The target is the large polyvalent protein associated domain-containing protein from Eubacteriales.

Target sequence, possibly a single domain: MSDIEEILAALTPKWFDRATVYTGSEGEFRYRFRREKETVSAAVYTRLCYEKAEDVEEREFPRDEQGVESLRQWVAERYQSFLSSNKG

Starting nanobody, numbered sequentially along the chain: QVQLQESGGGLVQAGGSLRLSCAASGTISSNSMMGWYRQAPGKERELVAGINRARTEAYADSVKGRFTISRDNAKNTVYLQMNSLKPEDTAVYYCAVIPFSDDPDEDDEDYWGQGTQVTVSS

Predicted structure:
Amino acid sequence: MSDIEEILAALTPKWFDRATVYTGSEGEFRYRFRREKETVSAAVYTRLCYEKAEDVEEREFPRDEQGVESLRQWVAERYQSFLSSNKG
Amino acid sequence: QVQLQESGGGLVQAGGSLRLSCAASGTISSNSMMGWYRQAPGKERELVAGINRARTEAYADSVKGRFTISRDNAKNTVYLQMNSLKPEDTAVYYCAVIPFSDDPDEDDEDYWGQGTQVTVSS
């Protein structure tokens, strides 16, 4: 099972140039990115697939180095919120 | 120094399924994606699907929901399950190992397989 730090380290502008849709998970924490022309939309959720989940949080970021750094920070914050909620 | 062995291509009817495999020998950098590109006659080679060591999956819009990529890190092998195949999926599919990091200290060399033909008849 992958560490959240390993997941975040792979999120680079060059990575987002490779494809259009990106998906994965760390345990029950799930994430989806969609590359647009000048931005990347990031979504996090915990249940079902992206299309059916009711707890989706989404945010859009520029595709440049600074925007992708903000995306990484945002996902890290959401993961910490997920962990806090699941402690009980 | 990385060699890729592809398998699983062939001829199938529209709506059918195929499963591609690609095994890598040698050492693969942690900053690389493994996956498939495809090229149809008269078209440019395009990414189909990729997966990194953290198992984040990447897809072209045209195949999302129909194709699934997976990775066995212990075997350095990736698999592409292709469902609901359409005639427009007809192409030569190339396994690839491609860098995704801009780190100047990392090896940025691409590696490609020989390609395997996938033909989807109507």

Every structure and every effect on binding here is predicted by computer, not measured.

## N52→D

Q: Would you expect N52→D in the binder's CDR2 to destabilise the complex?

A: Yes, the predicted loss is large. N52 rests against the target's W15, whereas the variant finds no reliable binding position. Burying a charge beside that ring may be costly.

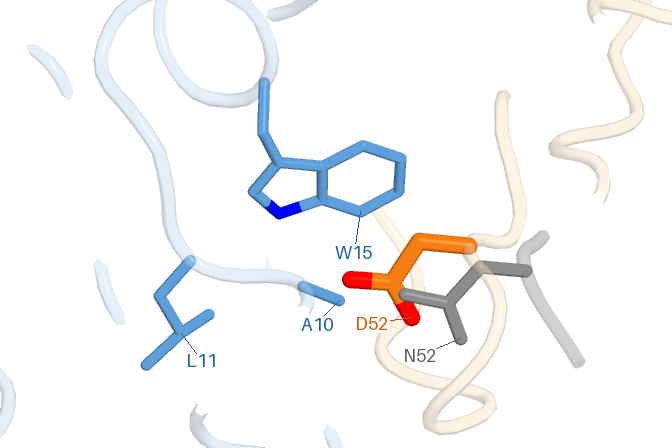
N52→D overlaid on the baseline pose near target A10, L11 and W15, with the old side chain gray, the new orange and target residues blue. Throughout, dashed lines are the polar contacts of just the one model drawn; the description keeps to bonds found in a majority of the models.

## Y59→E

Q: Does Y59→E, also in CDR2, hurt or help binding?

A: It is predicted to hurt badly. Y59 forms backbone hydrogen bonds with T20 and V21 on a target strand, but with glutamate no convincing complex forms. A negative side chain may support this pairing poorly.

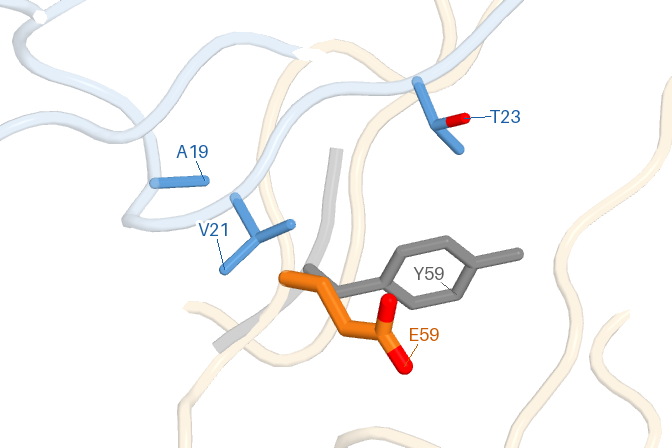
Y59→E overlaid on the baseline pose near target A19, V21 and T23.

## Y59→K

Q: Say we engineer Y59→K. Gain, loss or no real change?

A: No real change is predicted, so the baseline stands. K59 keeps the backbone bond to target V21 but not T20. Binder D61 loses its salt bridge to target R34, while binder F100 gains contact with target K14 and R18, perhaps compensating.

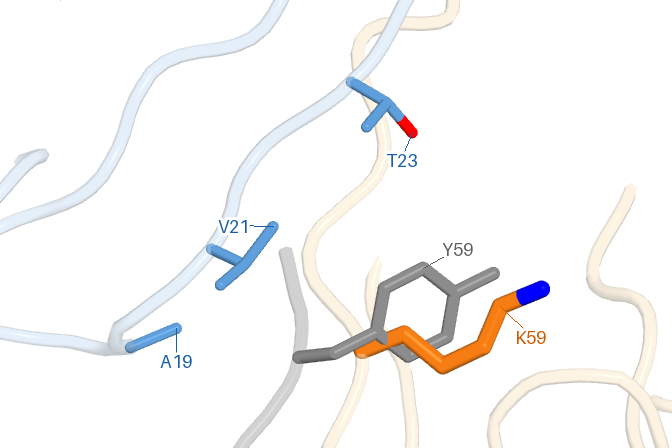
Y59→K beside target A19, V21 and T23.

## T56→L

Q: Does binding rise after T56→L in CDR2?

A: No, predicted binding falls sharply. T56 nestles against target W15 and Y31 and hydrogen-bonds to Y31. Leucine is bulkier and lacks the hydroxyl, and either difference could explain why the variant has no dependable pose.

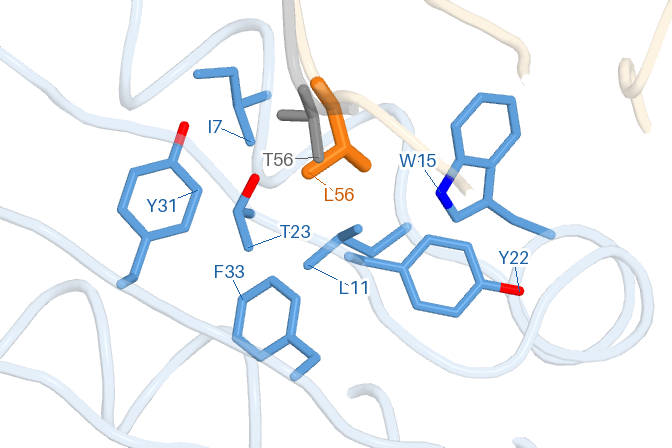
T56→L among target residues including W15, Y22 and Y31.

## N52→P

Q: N52→P: keep or toss?

A: Toss, since modelled binding worsens. The binder sits differently, with P52 only grazing target I7 and A10 instead of lying against W15. Together with the aspartate result, this suggests that asparagine's neutral amide suits the site.

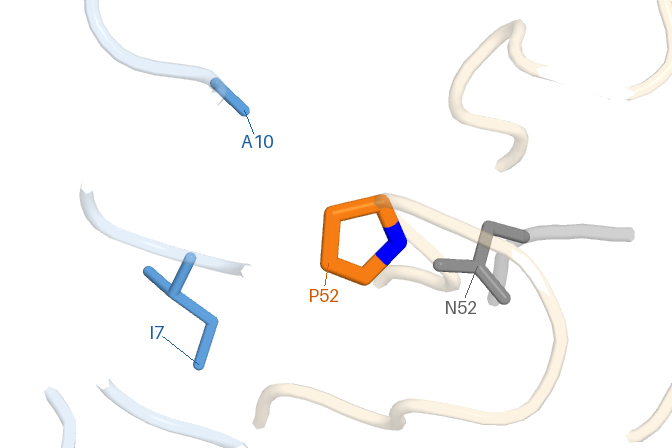
N52→P near target I7 and A10, with the old binder overlaid on the new pose.

## A54→P

Q: After A54→P in CDR2, does the binder hold the target more or less avidly?

A: Far less avidly, by prediction, with no trustworthy pose. A54 touches E6 and I7 on a target helix, and its backbone hydrogen-bonds to target S2. Proline's rigid ring may distort this turn.

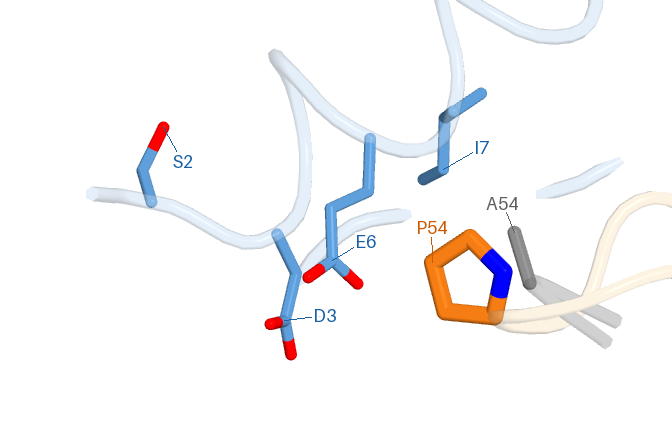
A54→P beside target S2, D3, E6 and I7.

## F100→Y

Q: Would you expect F100→Y in CDR3 to destabilise the complex?

A: Yes, the complex is predicted to weaken. F100 lies against target A10 and W15, whereas Y100 contacts target T12 and hydrogen-bonds to the backbone of A9. Binder P99 also loses its bond to target R18. The hydroxyl may draw the ring away from a better nonpolar fit.

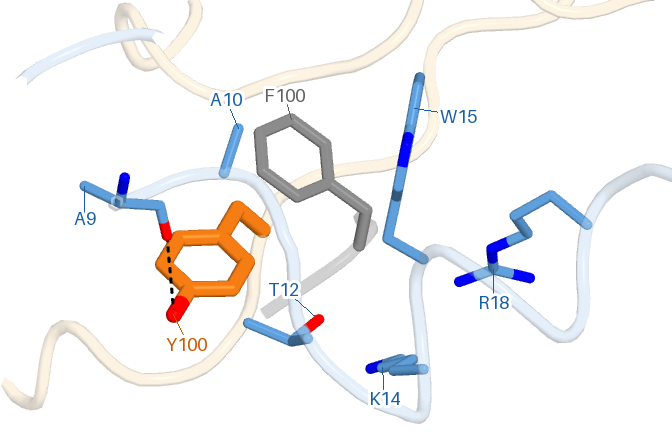
F100→Y near target A9, A10, T12 and W15.

## D110→E

Q: Does D110→E in CDR3 hurt or help?

A: It helps predicted binding, and this variant becomes the baseline. Neither residue touches the target consistently, but binder F100 gains contact with target K14. The longer side chain may act indirectly, through the loop's shape.

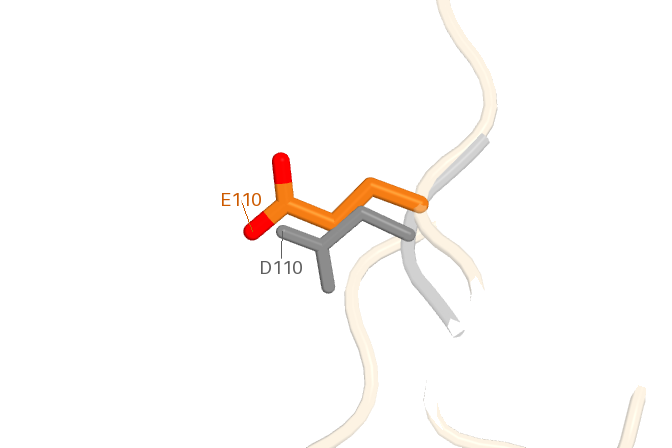
D110→E, with no target residue close enough to draw.

## A54→P with E110

Q: Say we engineer A54→P into this baseline. Gain, loss or no real change?

A: A large predicted loss, again without a credible pose. Here A54 touches target E6 and I7 without bonding to S2, so losing that bond is unlikely to be the whole explanation. Proline's shape remains the suspect.

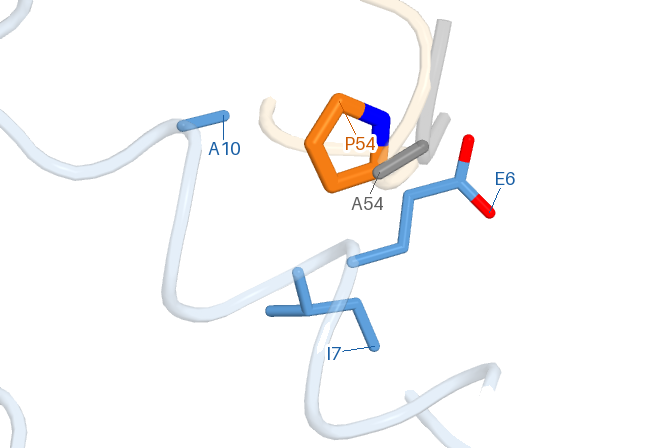
A54→P overlaid on the baseline pose near target E6, I7 and A10.

## D102→Y

Q: Does binding rise after D102→Y in CDR3?

A: No, computed binding falls. D102 brushes target K14, while tyrosine finds no lasting partner. Binder F100 gains a backbone bond with target W15 but loses contact with K14. An acid may better suit the neighbourhood of that lysine.

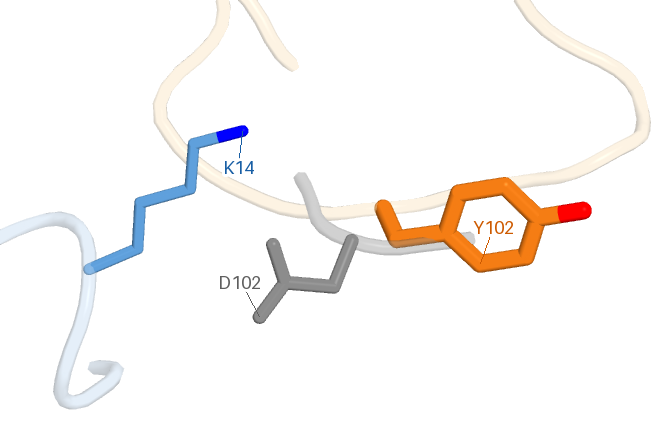
D102→Y near target K14.

## Y59→G

Q: Y59→G: keep or toss?

A: Toss, as predicted binding worsens greatly and no reliable pose emerges. Although Y59 bonds to target T20 and V21 through its backbone, its side chain seems to matter. Glycine may leave the strand too flexible to pair.

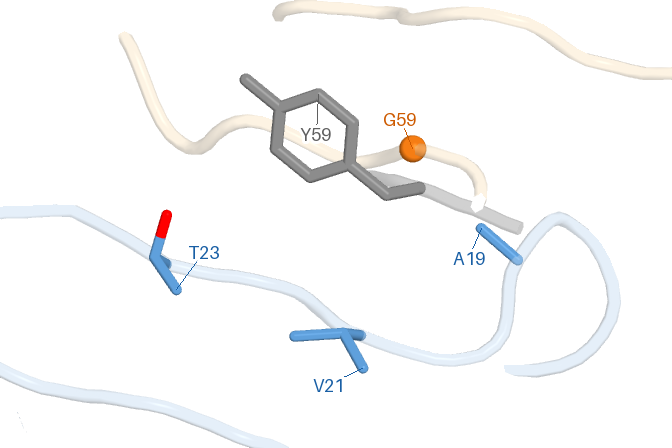
Y59→G beside target A19, V21 and T23.

## P99→D

Q: After P99→D in CDR3, is binding more or less avid?

A: More avid in the model, so the mutation joins E110 in the baseline. P99's backbone bond to target R18 disappears, and D99 makes no persistent contact. However, binder Y37 and F100 now engage R18, and binder D103 bonds to target K14. Removing proline may let the loop resettle, outweighing the lost contacts of binder R53 with target E6 and F100 with target A10.

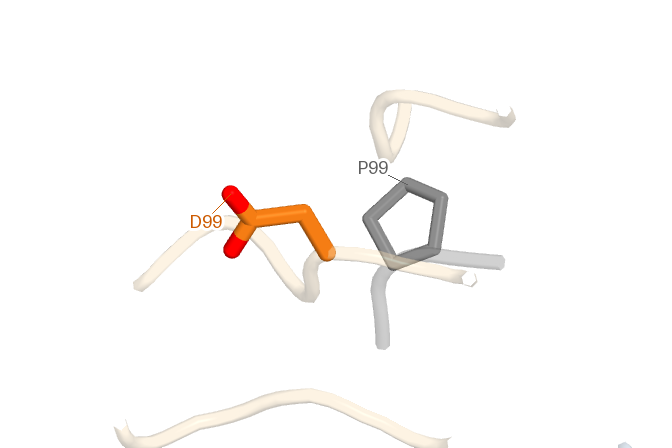
P99→D, with no target residue close enough to draw.

## N31→R

Q: Would you expect N31→R in CDR1 to destabilise the complex?

A: No, predicted stability stays about the same, and the baseline keeps N31. Neither side chain holds a contact with the target, so the added charge probably has little to act on.

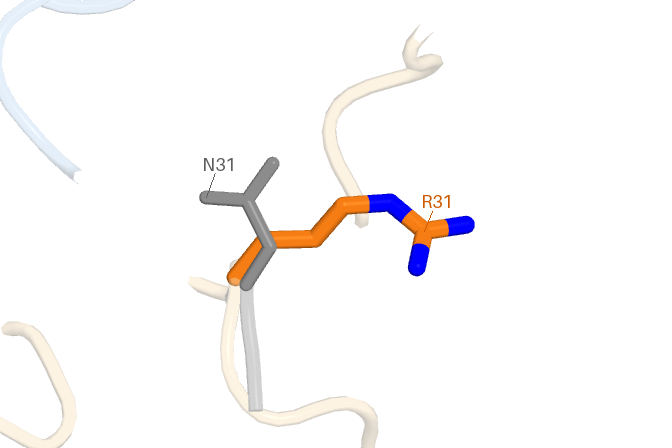
N31→R, with no target residue close enough to draw.

## P104→L

Q: Does P104→L in CDR3 hurt or help?

A: Neither, by prediction, so P104 stays. Proline skims target K14 and E65, and leucine presses against both. Binder K64 gains a salt bridge to target E51, while binder L47 loses contact with target R18. Nonpolar contact with charged residues may offer little here.

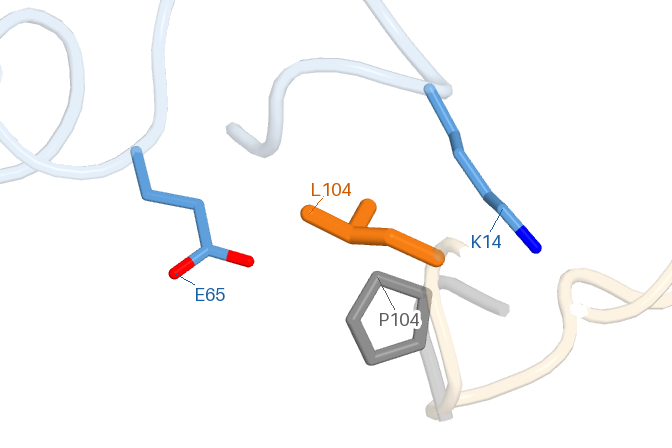
P104→L beside target K14 and E65.

## Y59→W

Q: Say we engineer Y59→W. Gain, loss or no real change?

A: A predicted gain, and W59 enters the baseline. Both backbone bonds to target T20 and V21 persist, and binder L47 loses contact with target R18, so the contacts do not explain the improvement. A large, uncharged ring may steady the strand better than glycine, glutamate or lysine can.

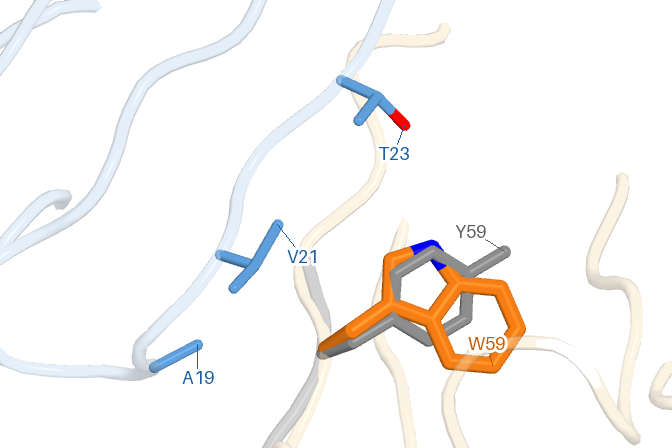
Y59→W beside target A19, V21 and T23.

## F100→R

Q: Does binding rise after F100→R?

A: No, it is predicted to fall, so F100 stays. Phenylalanine lies against target K14, W15 and R18. Arginine retains only K14 and brings positive charge close to K14 and R18, while binder E110 loses a salt bridge it has by now formed with R18. Repulsion probably compounds the loss of nonpolar packing.

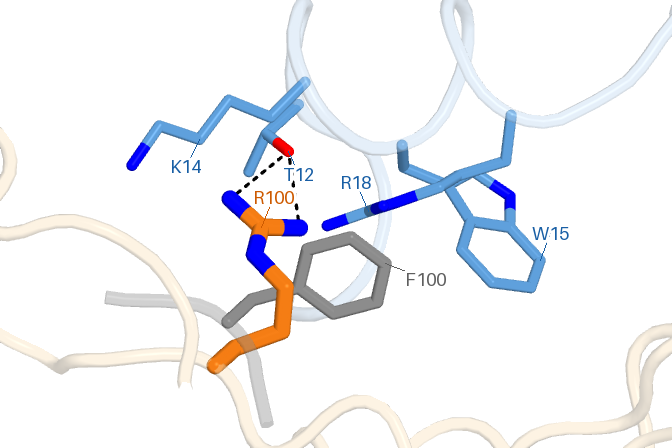
F100→R near target T12, K14, W15 and R18.

## What the target wants

The best design combines Y59→W, P99→D and D110→E, and is predicted to bind far better than the start, with a confidently modelled interface.

Final sequence: QVQLQESGGGLVQAGGSLRLSCAASGTISSNSMMGWYRQAPGKERELVAGINRARTEAWADSVKGRFTISRDNAKNTVYLQMNSLKPEDTAVYYCAVIDFSDDPDEDDEEYWGQGTQVTVSS

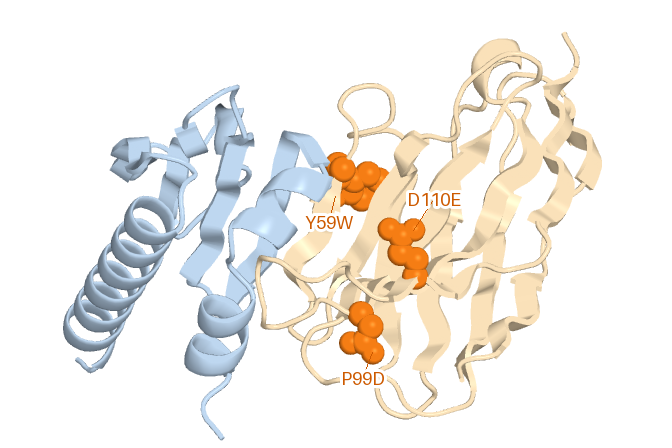
The final complex, with the target pale blue, the binder pale orange and the mutated side chains as orange spheres.

The predictions favor a close, uncharged fit around target W15, supplied by binder M33, N52, T56, A58 and F100. Keep the amide at 52, the small hydroxyl-bearing residue at 56 and the nonpolar ring at 100. Binder E57 and W59 pair with the target strand at T20, V21 and T23, with a large aromatic preferred at 59, while binder D61 forms a salt bridge to target R34.

Target K14 and R18 appear to favor an acidic CDR3, with binder D108 and E110 forming salt bridges and aspartate preferred to proline at 99. In the binder, the predictions argue against aspartate or proline at 52, proline at 54, leucine at 56, glycine or glutamate at 59, tyrosine or arginine at 100, and tyrosine at 102.